The target is an ACB domain-containing protein from Pleosporineae, a group of fungi, and the sequence shown may be one domain of a longer chain. ACB domains are small helical folds best known for binding acyl-CoA.

Target sequence: MPGAKYTETYKKVSAMGEKLKAAGKQGPSNDEQLHLYAYAKVAEGKDFSEAKKPGMFDLAGKAKYNKWKEVVEANTSAKEAEDKYVELGEQLLAKHDN

The site considered here is built mostly from helices, which contribute Y10, V13, S14, M16, G17, K21, A22, N30, Q33, L34, L36, Y37, K41, L59, A60, G61, K62, A63 and K64. Loops add G24, Q26, G27, P28 and S29, and also F57 and D58. The surface is therefore mixed. It has nonpolar patches around L34, L59, A60 and A63, exposed aromatic rings, several positively charged lysines, and a loop whose backbone can take part in hydrogen bonds.

The binder is a nanobody, a single antibody domain that usually meets its target through three loops, CDR1, CDR2 and CDR3. Its residues are numbered sequentially along the chain, not by an antibody scheme.

Starting nanobody: QVQLQESGGGLEQPGGSLRLSCATSGVLSRFLNVGWYRQAPGKQRELVATFRRGLPTYYADFVEGRFTISRDNAKNTVYLQMNGLRPEDTAVYYCHAQNLFFLGDGSDNYWGQGTQVTVSS

Here is the predicted structure of the unmutated complex.
Amino acid sequence: MPGAKYTETYKKVSAMGEKLKAAGKQGPSNDEQLHLYAYAKVAEGKDFSEAKKPGMFDLAGKAKYNKWKEVVEANTSAKEAEDKYVELGEQLLAKHDN
Amino acid sequence: QVQLQESGGGLEQPGGSLRLSCATSGVLSRFLNVGWYRQAPGKQRELVATFRRGLPTYYADFVEGRFTISRDNAKNTVYLQMNGLRPEDTAVYYCHAQNLFFLGDGSDNYWGQGTQVTVSS
């Protein structure tokens, strides 16, 4: 189970994302967003072998699938993924949650 | 929120040309993809052409070299130059952009209201 710091950061980043979307702002870069996605999947213990393969024209889904695969193939542990998520999430909150 | 606005549709004769424009309120170069779909009456919406981040530009097979997608990043505008129009190109053409929604399994998809292209025989 992910720790309290991860859970708190995830909630804050989620709220920031909704505020940015409502304001029509694009916010973090695609690469930053993909890393948050992939680290969250690994931190929460999601099994990549059960990942839904994206359809031919689902470019966002393909980008997410490929980033998750990359993080798994780097042998990233759940604890390491938690730490990386928190580090990146806090940087993005400082930059975009104003 | 990101807004897409199409223009340039209308009536044409077979073999004619139209240029569609899509103005975006977002930064064009930051989308994962941006391009054009169409939907003819009674048919499913289908991809016509799209810019794809990190991949070659995509054109559907039915385009057969007749349409060209282009963009002006300074104006945040995407264009579809349609040449050699045929009656089967008659459809509502939609501008589409896709971005990541970084907190879920979904994605942000933005659609314009559509512009009608009619090619009369």
């Amino acid at each position: 189970m992910p720790g309290a710091k991860y859970t708190e950061t995830y909630k804050k980043v989620s709220a920031m994302g909704e505020k940015l979307k409502a304001a029509g702002k694009q916010g973090p870069s695609n690469d930053e967003q993909l890393h948050l996605y992939a680290y969250a999947k690994v931190a929460e213990g999601k099994d990549f072998s059960e990942a839904k393969k994206p359809g031919m024209f689902d470019l966002a889904g393909k980008a997410k699938y490929n980033k998750w695969k990359e993080v798994v193939e780097a042998n990233t542990s759940a604890k390491e993924a938690e730490d990386k998520y928190v580090e990146l999430g806090e940087q993005l909150l400082a930059k975009h949650d104003n | 929120q990101v807004q897409l606005q199409e223009s340039g549709g209308g009536l044409e004769q077979p073999g004619g040309s139209l240029r569609l424009s899509c103005a975006t309120s977002g930064v064009l170069s930051r989308f994962l993809n941006v391009g054009w779909y169409r939907q003819a009456p009674g048919k499913q919406r289908e991809l016509v052409a799209t810019f794809r981040r990190g991949l070659p530009t995509y054109y559907a097979d039915f385009v057969e070299g007749r349409f060209t997608i282009s963009r002006d990043n300074a104006k945040n505008t995407v264009y579809l130059q349609m040449n050699g129009l045929r009656p089967e190109d008659t459809a509502v053409y939609y501008c589409h952009a896709q971005n990541l929604f970084f907190l879920g399994d979904g994605s942000d998809n933005y659609w314009g209201q559509g512009t009608q292209v009619t090619v009369s025989s």

Every structure and every change in affinity described here was computed, and none was measured at the bench. For the starting design, the modelling gave no dependable placement of the nanobody on the target, so its contacts could not be read residue by residue. It served as the first running best.

Trial 1 paired the mutations Q98Y and N99H, neighbors in CDR3, and predicted affinity fell. Each replaced a polar amide side chain with a ring, tyrosine at 98 and histidine at 99. Neither the old nor the new residues could be placed reliably against the target, so the contacts don't explain the drop. The added bulk may have suited the loop poorly. The starting design remained the running best.

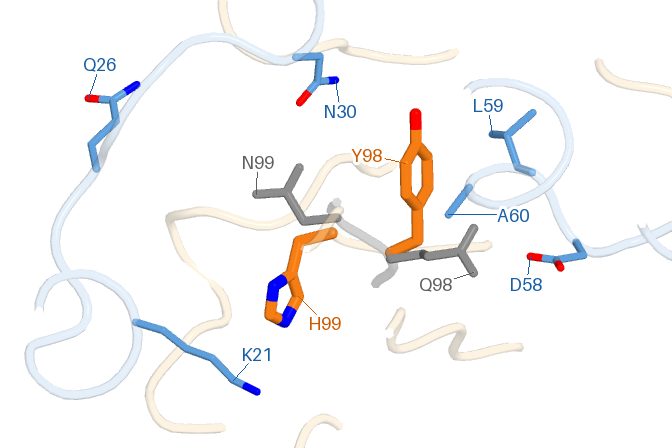
Close-up of Q98Y and N99H near target residues K21, Q26, N30, D58, L59 and A60, with the old side chains in gray, the new ones in orange and the target in blue. These views use one predicted model apiece and draw its polar contacts as dashes; the text goes by what most predictions agree on, which may be fewer bonds.

Trial 2 moved to CDR1 with F31Q and L32M, and again predicted affinity fell. F31Q exchanged an aromatic ring for a polar amide, while L32M kept a nonpolar side chain but made it longer and more flexible. With no trustworthy contacts on either side of the comparison, the likeliest reason is the loss of nonpolar character at 31, though the pair was never separated. The running best did not change.

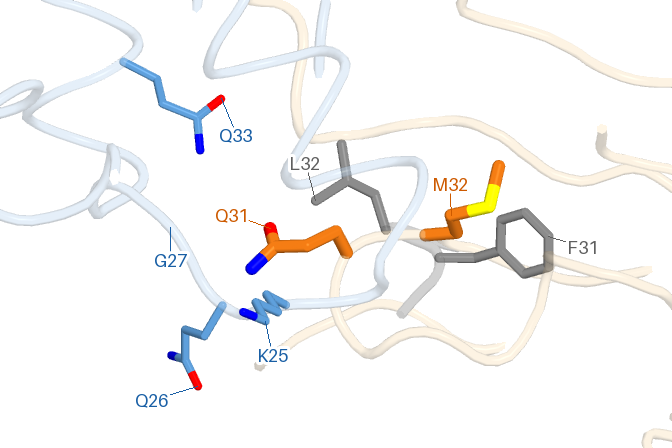
Close-up of F31Q and L32M near target residues K25, Q26, G27 and Q33, with the old binder laid onto the new pose.

Trial 3 placed larger side chains at two glycines, G26H in CDR1 and G104R in CDR3. Predicted affinity was essentially unchanged. Glycine has no side chain to lose, so the test was whether a ring at 26 and a positive charge at 104 would add or cost anything. Neither effect showed, and the uncertain placement leaves open whether two opposing effects canceled. The starting design was kept.

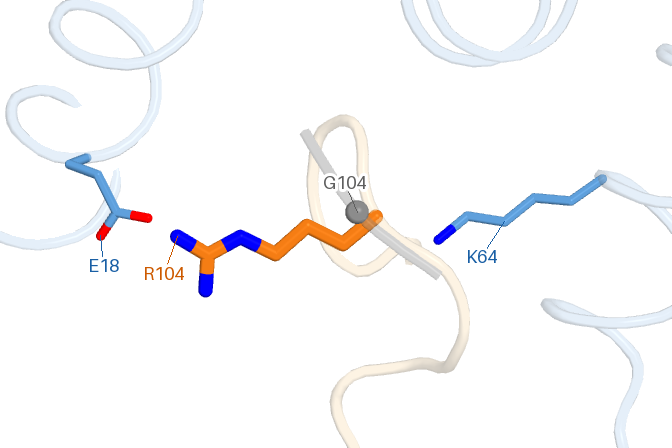
Close-up of G104R near target residues E18 and K64.

Trial 4 tested one mutation in CDR3, L100E, and predicted affinity fell. A nonpolar leucine became a negatively charged glutamate. No reliable contact was available for either residue, but because the mutation was made alone, the loss belongs to position 100. A plausible reason is that this position favors a side chain that avoids water over one that carries charge. The running best stayed as it was.

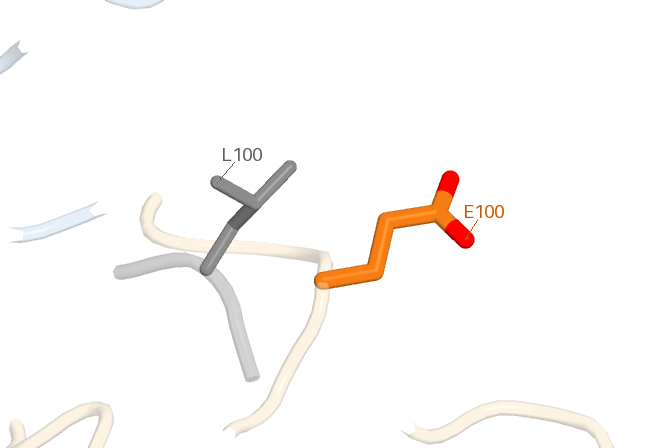
Close-up of L100E, with the old binder laid onto the new pose and no target residue close enough to be drawn.

Trial 5 returned to the same position with L100I and added S107L, also in CDR3. Predicted affinity fell. L100I is a conservative change, since isoleucine is as nonpolar as leucine and differs only in shape. S107L is more drastic, replacing a small polar residue with a bulky nonpolar one. It would be natural to suspect S107L, but the trial can't divide the blame, and the model offered no firm contacts to help. Neither mutation was carried forward.

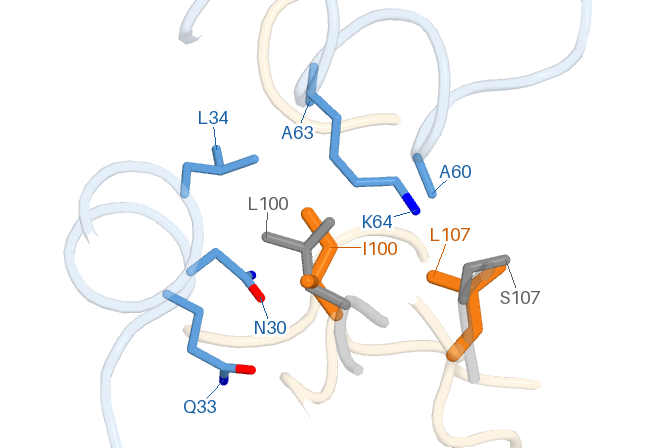
Close-up of L100I and S107L near target residues N30, Q33, L34, A60, A63 and K64.

Trial 6 joined Q98R to S107N, both in CDR3, and the prediction was a fall in affinity. Q98R swapped a neutral amide for a longer, positively charged side chain, and S107N enlarged a small polar residue while keeping it polar. Neither residue had a dependable position at the interface before or after. One possible reason is that a target surface rich in lysines gains little from another positive charge. The starting design was still the running best.

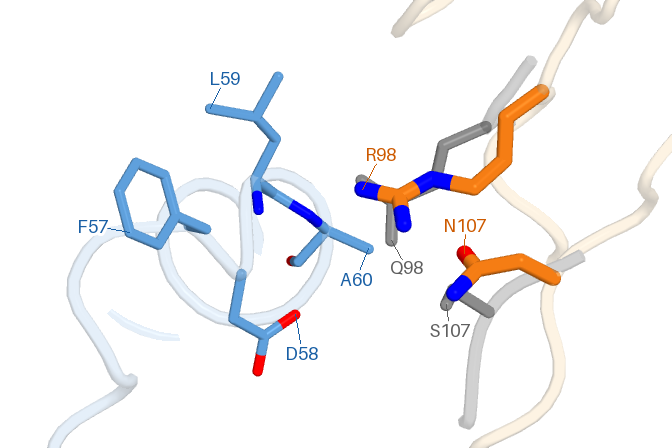
Close-up of Q98R and S107N near target residues F57, D58, L59 and A60.

Trial 7 combined V27S in CDR1 with F101Q in CDR3, and predicted affinity held steady. Both mutations traded nonpolar side chains for polar ones, and F101Q also removed an aromatic ring. With no reliable view of the contacts, the cautious reading is that the design did not depend strongly on the pair of side chains it lost. The running best was retained.

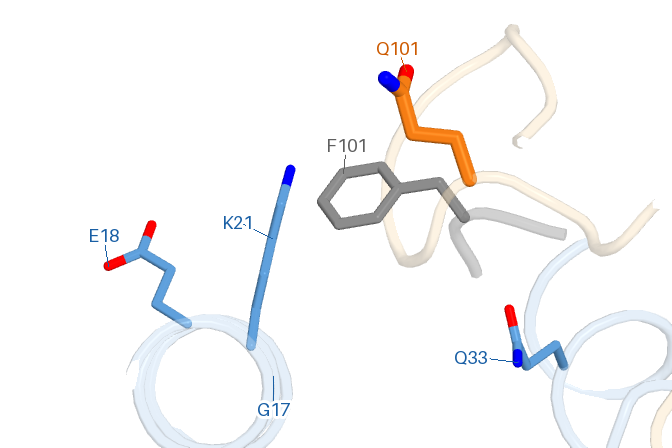
Close-up of F101Q near target residues G17, E18, K21 and Q33.

Trial 8 made the single mutation G106L in CDR3, with no real change in predicted affinity. Leucine gave this glycine position a sizeable nonpolar side chain and restricted the backbone's freedom. Neither version could be placed with assurance, so the contacts can't show why the extra bulk was neutral. The starting design was kept.

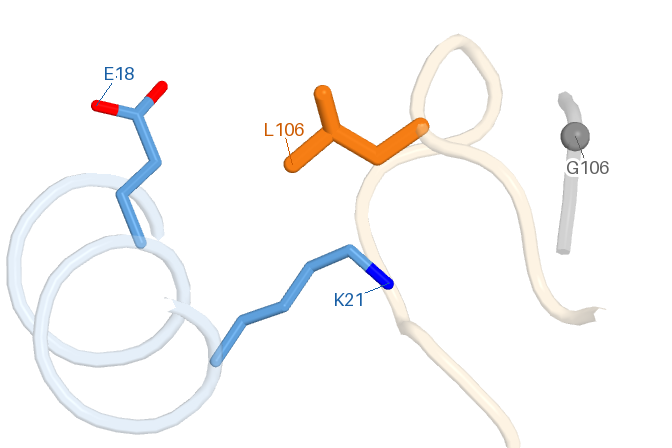
Close-up of G106L near target residues E18 and K21, with the old binder laid onto the new pose.

Trial 9 brought together F31W in CDR1 and Q98K in CDR3, and predicted affinity fell. F31W kept position 31 aromatic but made it larger, while Q98K replaced a neutral amide with a positive charge. The contacts were again too uncertain to interpret. As with Q98R, the new charge at 98 may have been unwelcome near the target's lysines, but F31W could also have contributed. Nothing was carried forward.

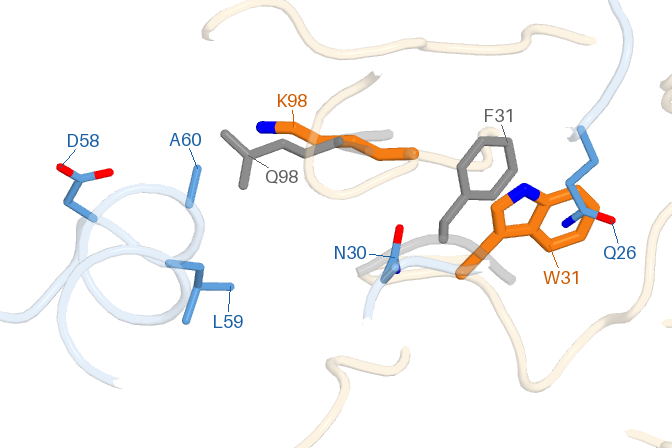
Close-up of F31W and Q98K near target residues Q26, N30, D58, L59 and A60.

Trial 10 tested L100R alone in CDR3, and predicted affinity fell. This was the opposite charge to L100E, with the same direction of effect. Although neither residue could be placed securely, the two single mutations together suggest that the trouble lies in replacing a nonpolar side chain with a charged one, whatever the sign. The starting design remained the running best.

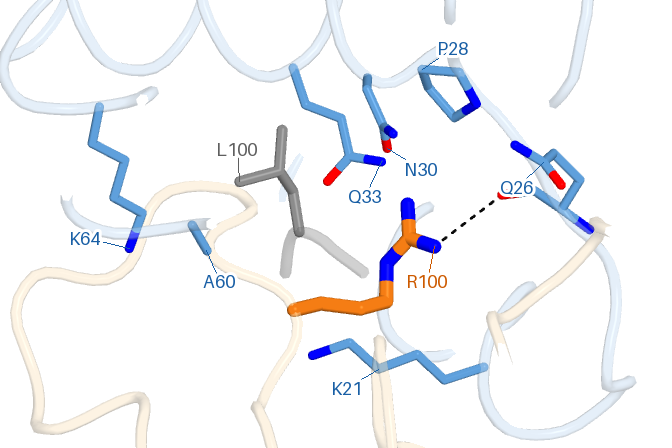
Close-up of L100R near target residues K21, Q26, P28, N30, Q33, A60 and K64.

Trial 11 made S107G in CDR3, and predicted affinity rose by a large margin. The serine had no dependable placement, whereas the new glycine was modelled with a slight contact to the target's A60. So small a contact cannot account for the size of the gain. A reasonable inference is that glycine, having no side chain, gave the loop more room and flexibility. The S107G design became the running best.

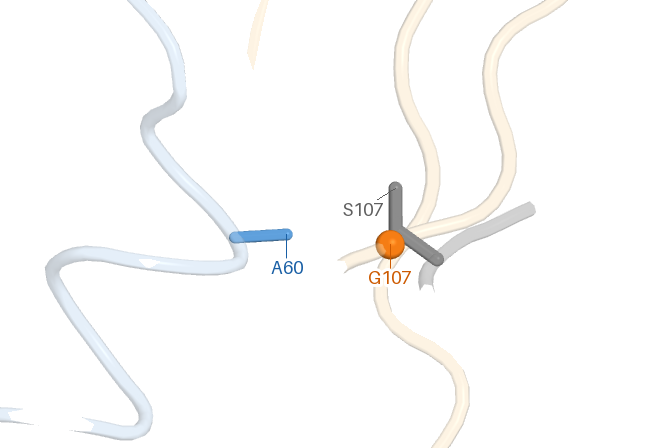
Close-up of S107G near target residue A60.

Trial 12 added F101A and L103V, both in CDR3, and predicted affinity rose. F101 had rested against the target's G17, E18 and K21, with its backbone hydrogen-bonded to K64. A101 gave up the side-chain contacts but kept that backbone bond. V103 still packed against S14, though L103's contact with E18 was gone. Elsewhere, the binder's R30 gained hydrogen bonds to the backbone of Q26 and G27, and V27 gained a backbone bond to Q26, while F102 lost its packing on S14 and a backbone bond to Q33. Smaller side chains may have let the loops settle better, but the two mutations' shares are unknown. Both were carried forward.

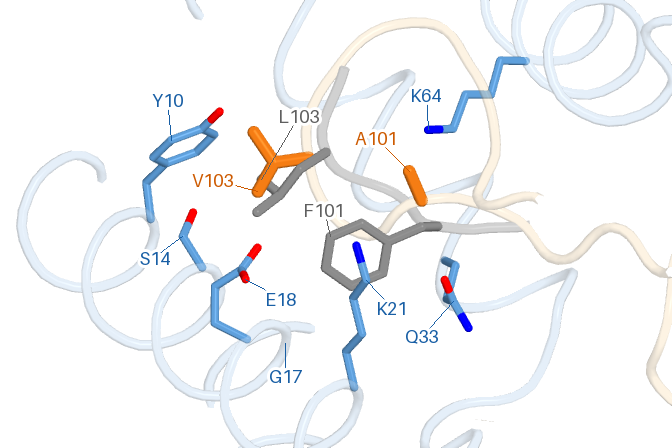
Close-up of F101A and L103V near target residues Y10, S14, G17, E18, K21, Q33 and K64.

Trial 13 made Y58F in CDR2, and predicted affinity was about the same. Y58 had packed against the target's F57, whereas F58 showed no steady contact. The mutation removes only a hydroxyl group and keeps the ring, so that hydroxyl probably contributes little. The running best was unchanged.

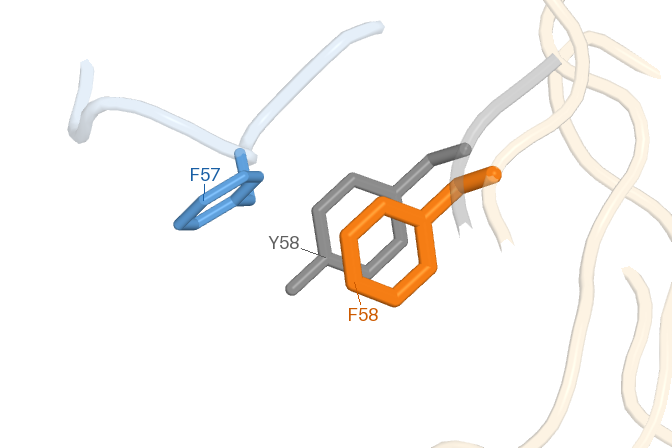
Close-up of Y58F near target residue F57.

Trial 14 combined R30S in CDR1 with D105N in CDR3, and predicted affinity fell sharply. R30's side chain had hydrogen-bonded to the backbone of Q26, G27 and P28 and packed on Q26, while its own backbone bonded to N30. S30 kept only a faint contact with N30. D105 had hydrogen-bonded to Y37 and formed a salt bridge with K41. N105 kept hydrogen bonds to both residues but, being neutral, could not keep the salt bridge. V27's backbone bond to Q26 was lost as well. Losing arginine's reach and aspartate's charge plausibly explains the fall, without showing which cost more. Neither mutation was kept.

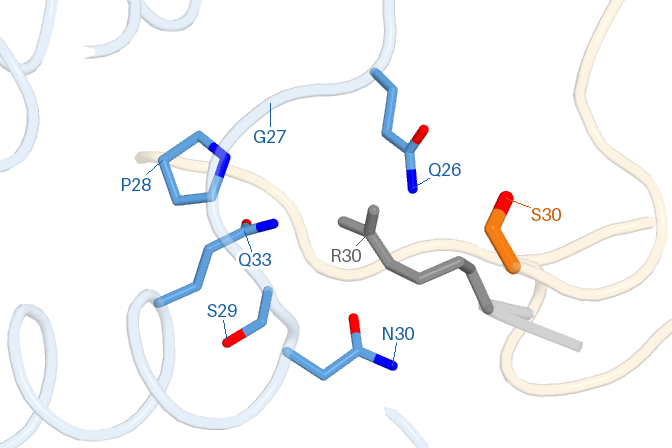
Close-up of R30S near target residues Q26, G27, P28, S29, N30 and Q33.

Trial 15 paired Y58N in CDR2 with D105N, and predicted affinity again dropped steeply. N58 lost Y58's packing on F57, and N105 once more exchanged the salt bridge to K41 for a hydrogen bond while still bonding to Y37. The binder's L47 lost its contact with F57, and Q98 lost hydrogen bonds to D58 and the backbone of L59. N33 gained packing on L59. The missing negative charge at 105 is a likely contributor, but Y58N may also have mattered. The running best stood.

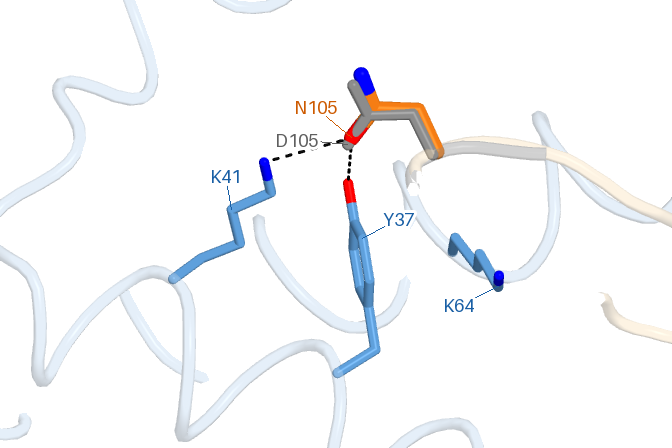
Close-up of D105N near target residues Y37, K41 and K64.

Trial 16 joined L32F in CDR1 to N99K in CDR3, and predicted affinity rose. L32 had packed on L59 and A60; F32 kept both and reached N30 and A63 too. Position 99 hardly changed its role, with N99 lightly touching Q26 and A60 and K99 only A60. N33 gained a hydrogen bond to the backbone of F57, and R52 packed on F57, while V27's backbone bond to Q26 and D108's packing on K21 disappeared. The larger aromatic surface at 32 is the likelier source of the gain, though N99K was not tested separately. Both mutations entered the running best.

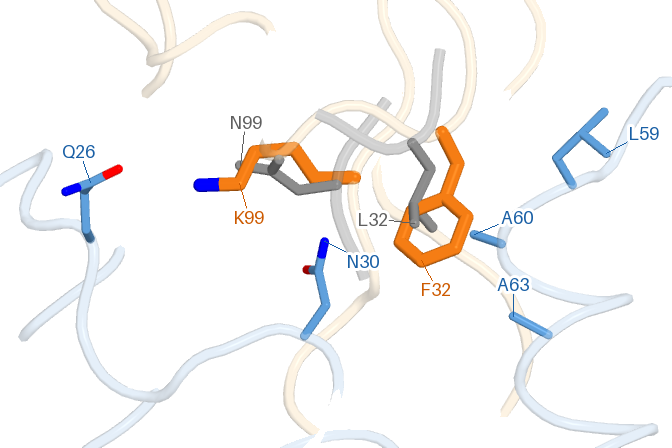
Close-up of L32F and N99K near target residues Q26, N30, L59, A60 and A63.

Trial 17 made R30K alone in CDR1, and predicted affinity fell. Arginine's hydrogen bonds to the backbone of Q26, G27 and P28 were lost, as was its backbone bond to N30, leaving K30 with light contacts to Q26 and N30. Lysine keeps the positive charge, so charge alone evidently does not replace what arginine does here. The mutation was not carried forward.

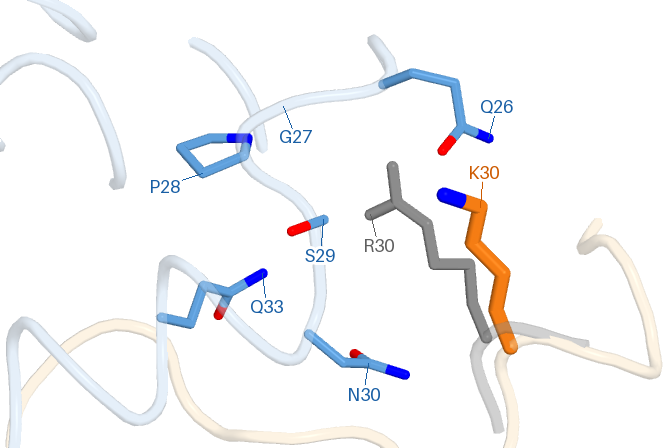
Close-up of R30K near target residues Q26, G27, P28, S29, N30 and Q33.

The overall best was therefore the design from trial 16, which carries L32F, N99K, F101A, L103V and S107G. Its predicted affinity was far above that of the starting nanobody, and its modelled placement was confident.

Final nanobody: QVQLQESGGGLEQPGGSLRLSCATSGVLSRFFNVGWYRQAPGKQRELVATFRRGLPTYYADFVEGRFTISRDNAKNTVYLQMNGLRPEDTAVYYCHAQKLAFVGDGGDNYWGQGTQVTVSS

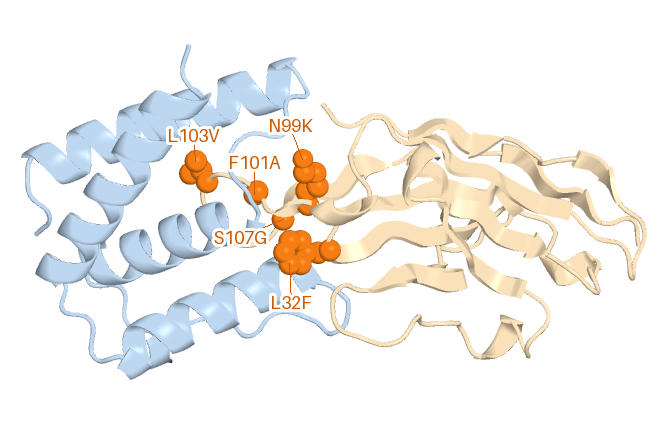
The whole final complex, with the target in pale blue, the binder in pale orange and the side chains that differ from the start shown as orange spheres.

The predictions favor a binder that meets this target with a nonpolar center and well-placed polar contacts around it. At the center, position 100 calls for a nonpolar side chain. In the final model L100 packs among N30, Q33, L34, A60 and K64, and either charge there lowered predicted affinity. Position 32 seems to favor a large aromatic that covers L59, A60 and A63, though L32F was tested only alongside N99K.

Around that center, position 30 favors arginine, which holds the backbone of the Q26 to P28 loop; lysine was a poorer substitute. Position 105 appears to need aspartate, to pair with K41 and bond to Y37, although both trials of D105N included a second mutation. Q98, which bonds to D58 and to the backbone of L59 and A60, is best left alone, since all three replacements came in pairs that lowered predicted affinity. At 58, an aromatic ring is a sensible choice, and its hydroxyl seems dispensable.

In CDR3, glycine at 107 brought the clearest single gain, while leucine and asparagine there appeared only in weaker pairs. Small side chains at 101 and 103 were favored together. The main things to avoid are charge at 100, loss of the negative charge at 105, and bulk at 107.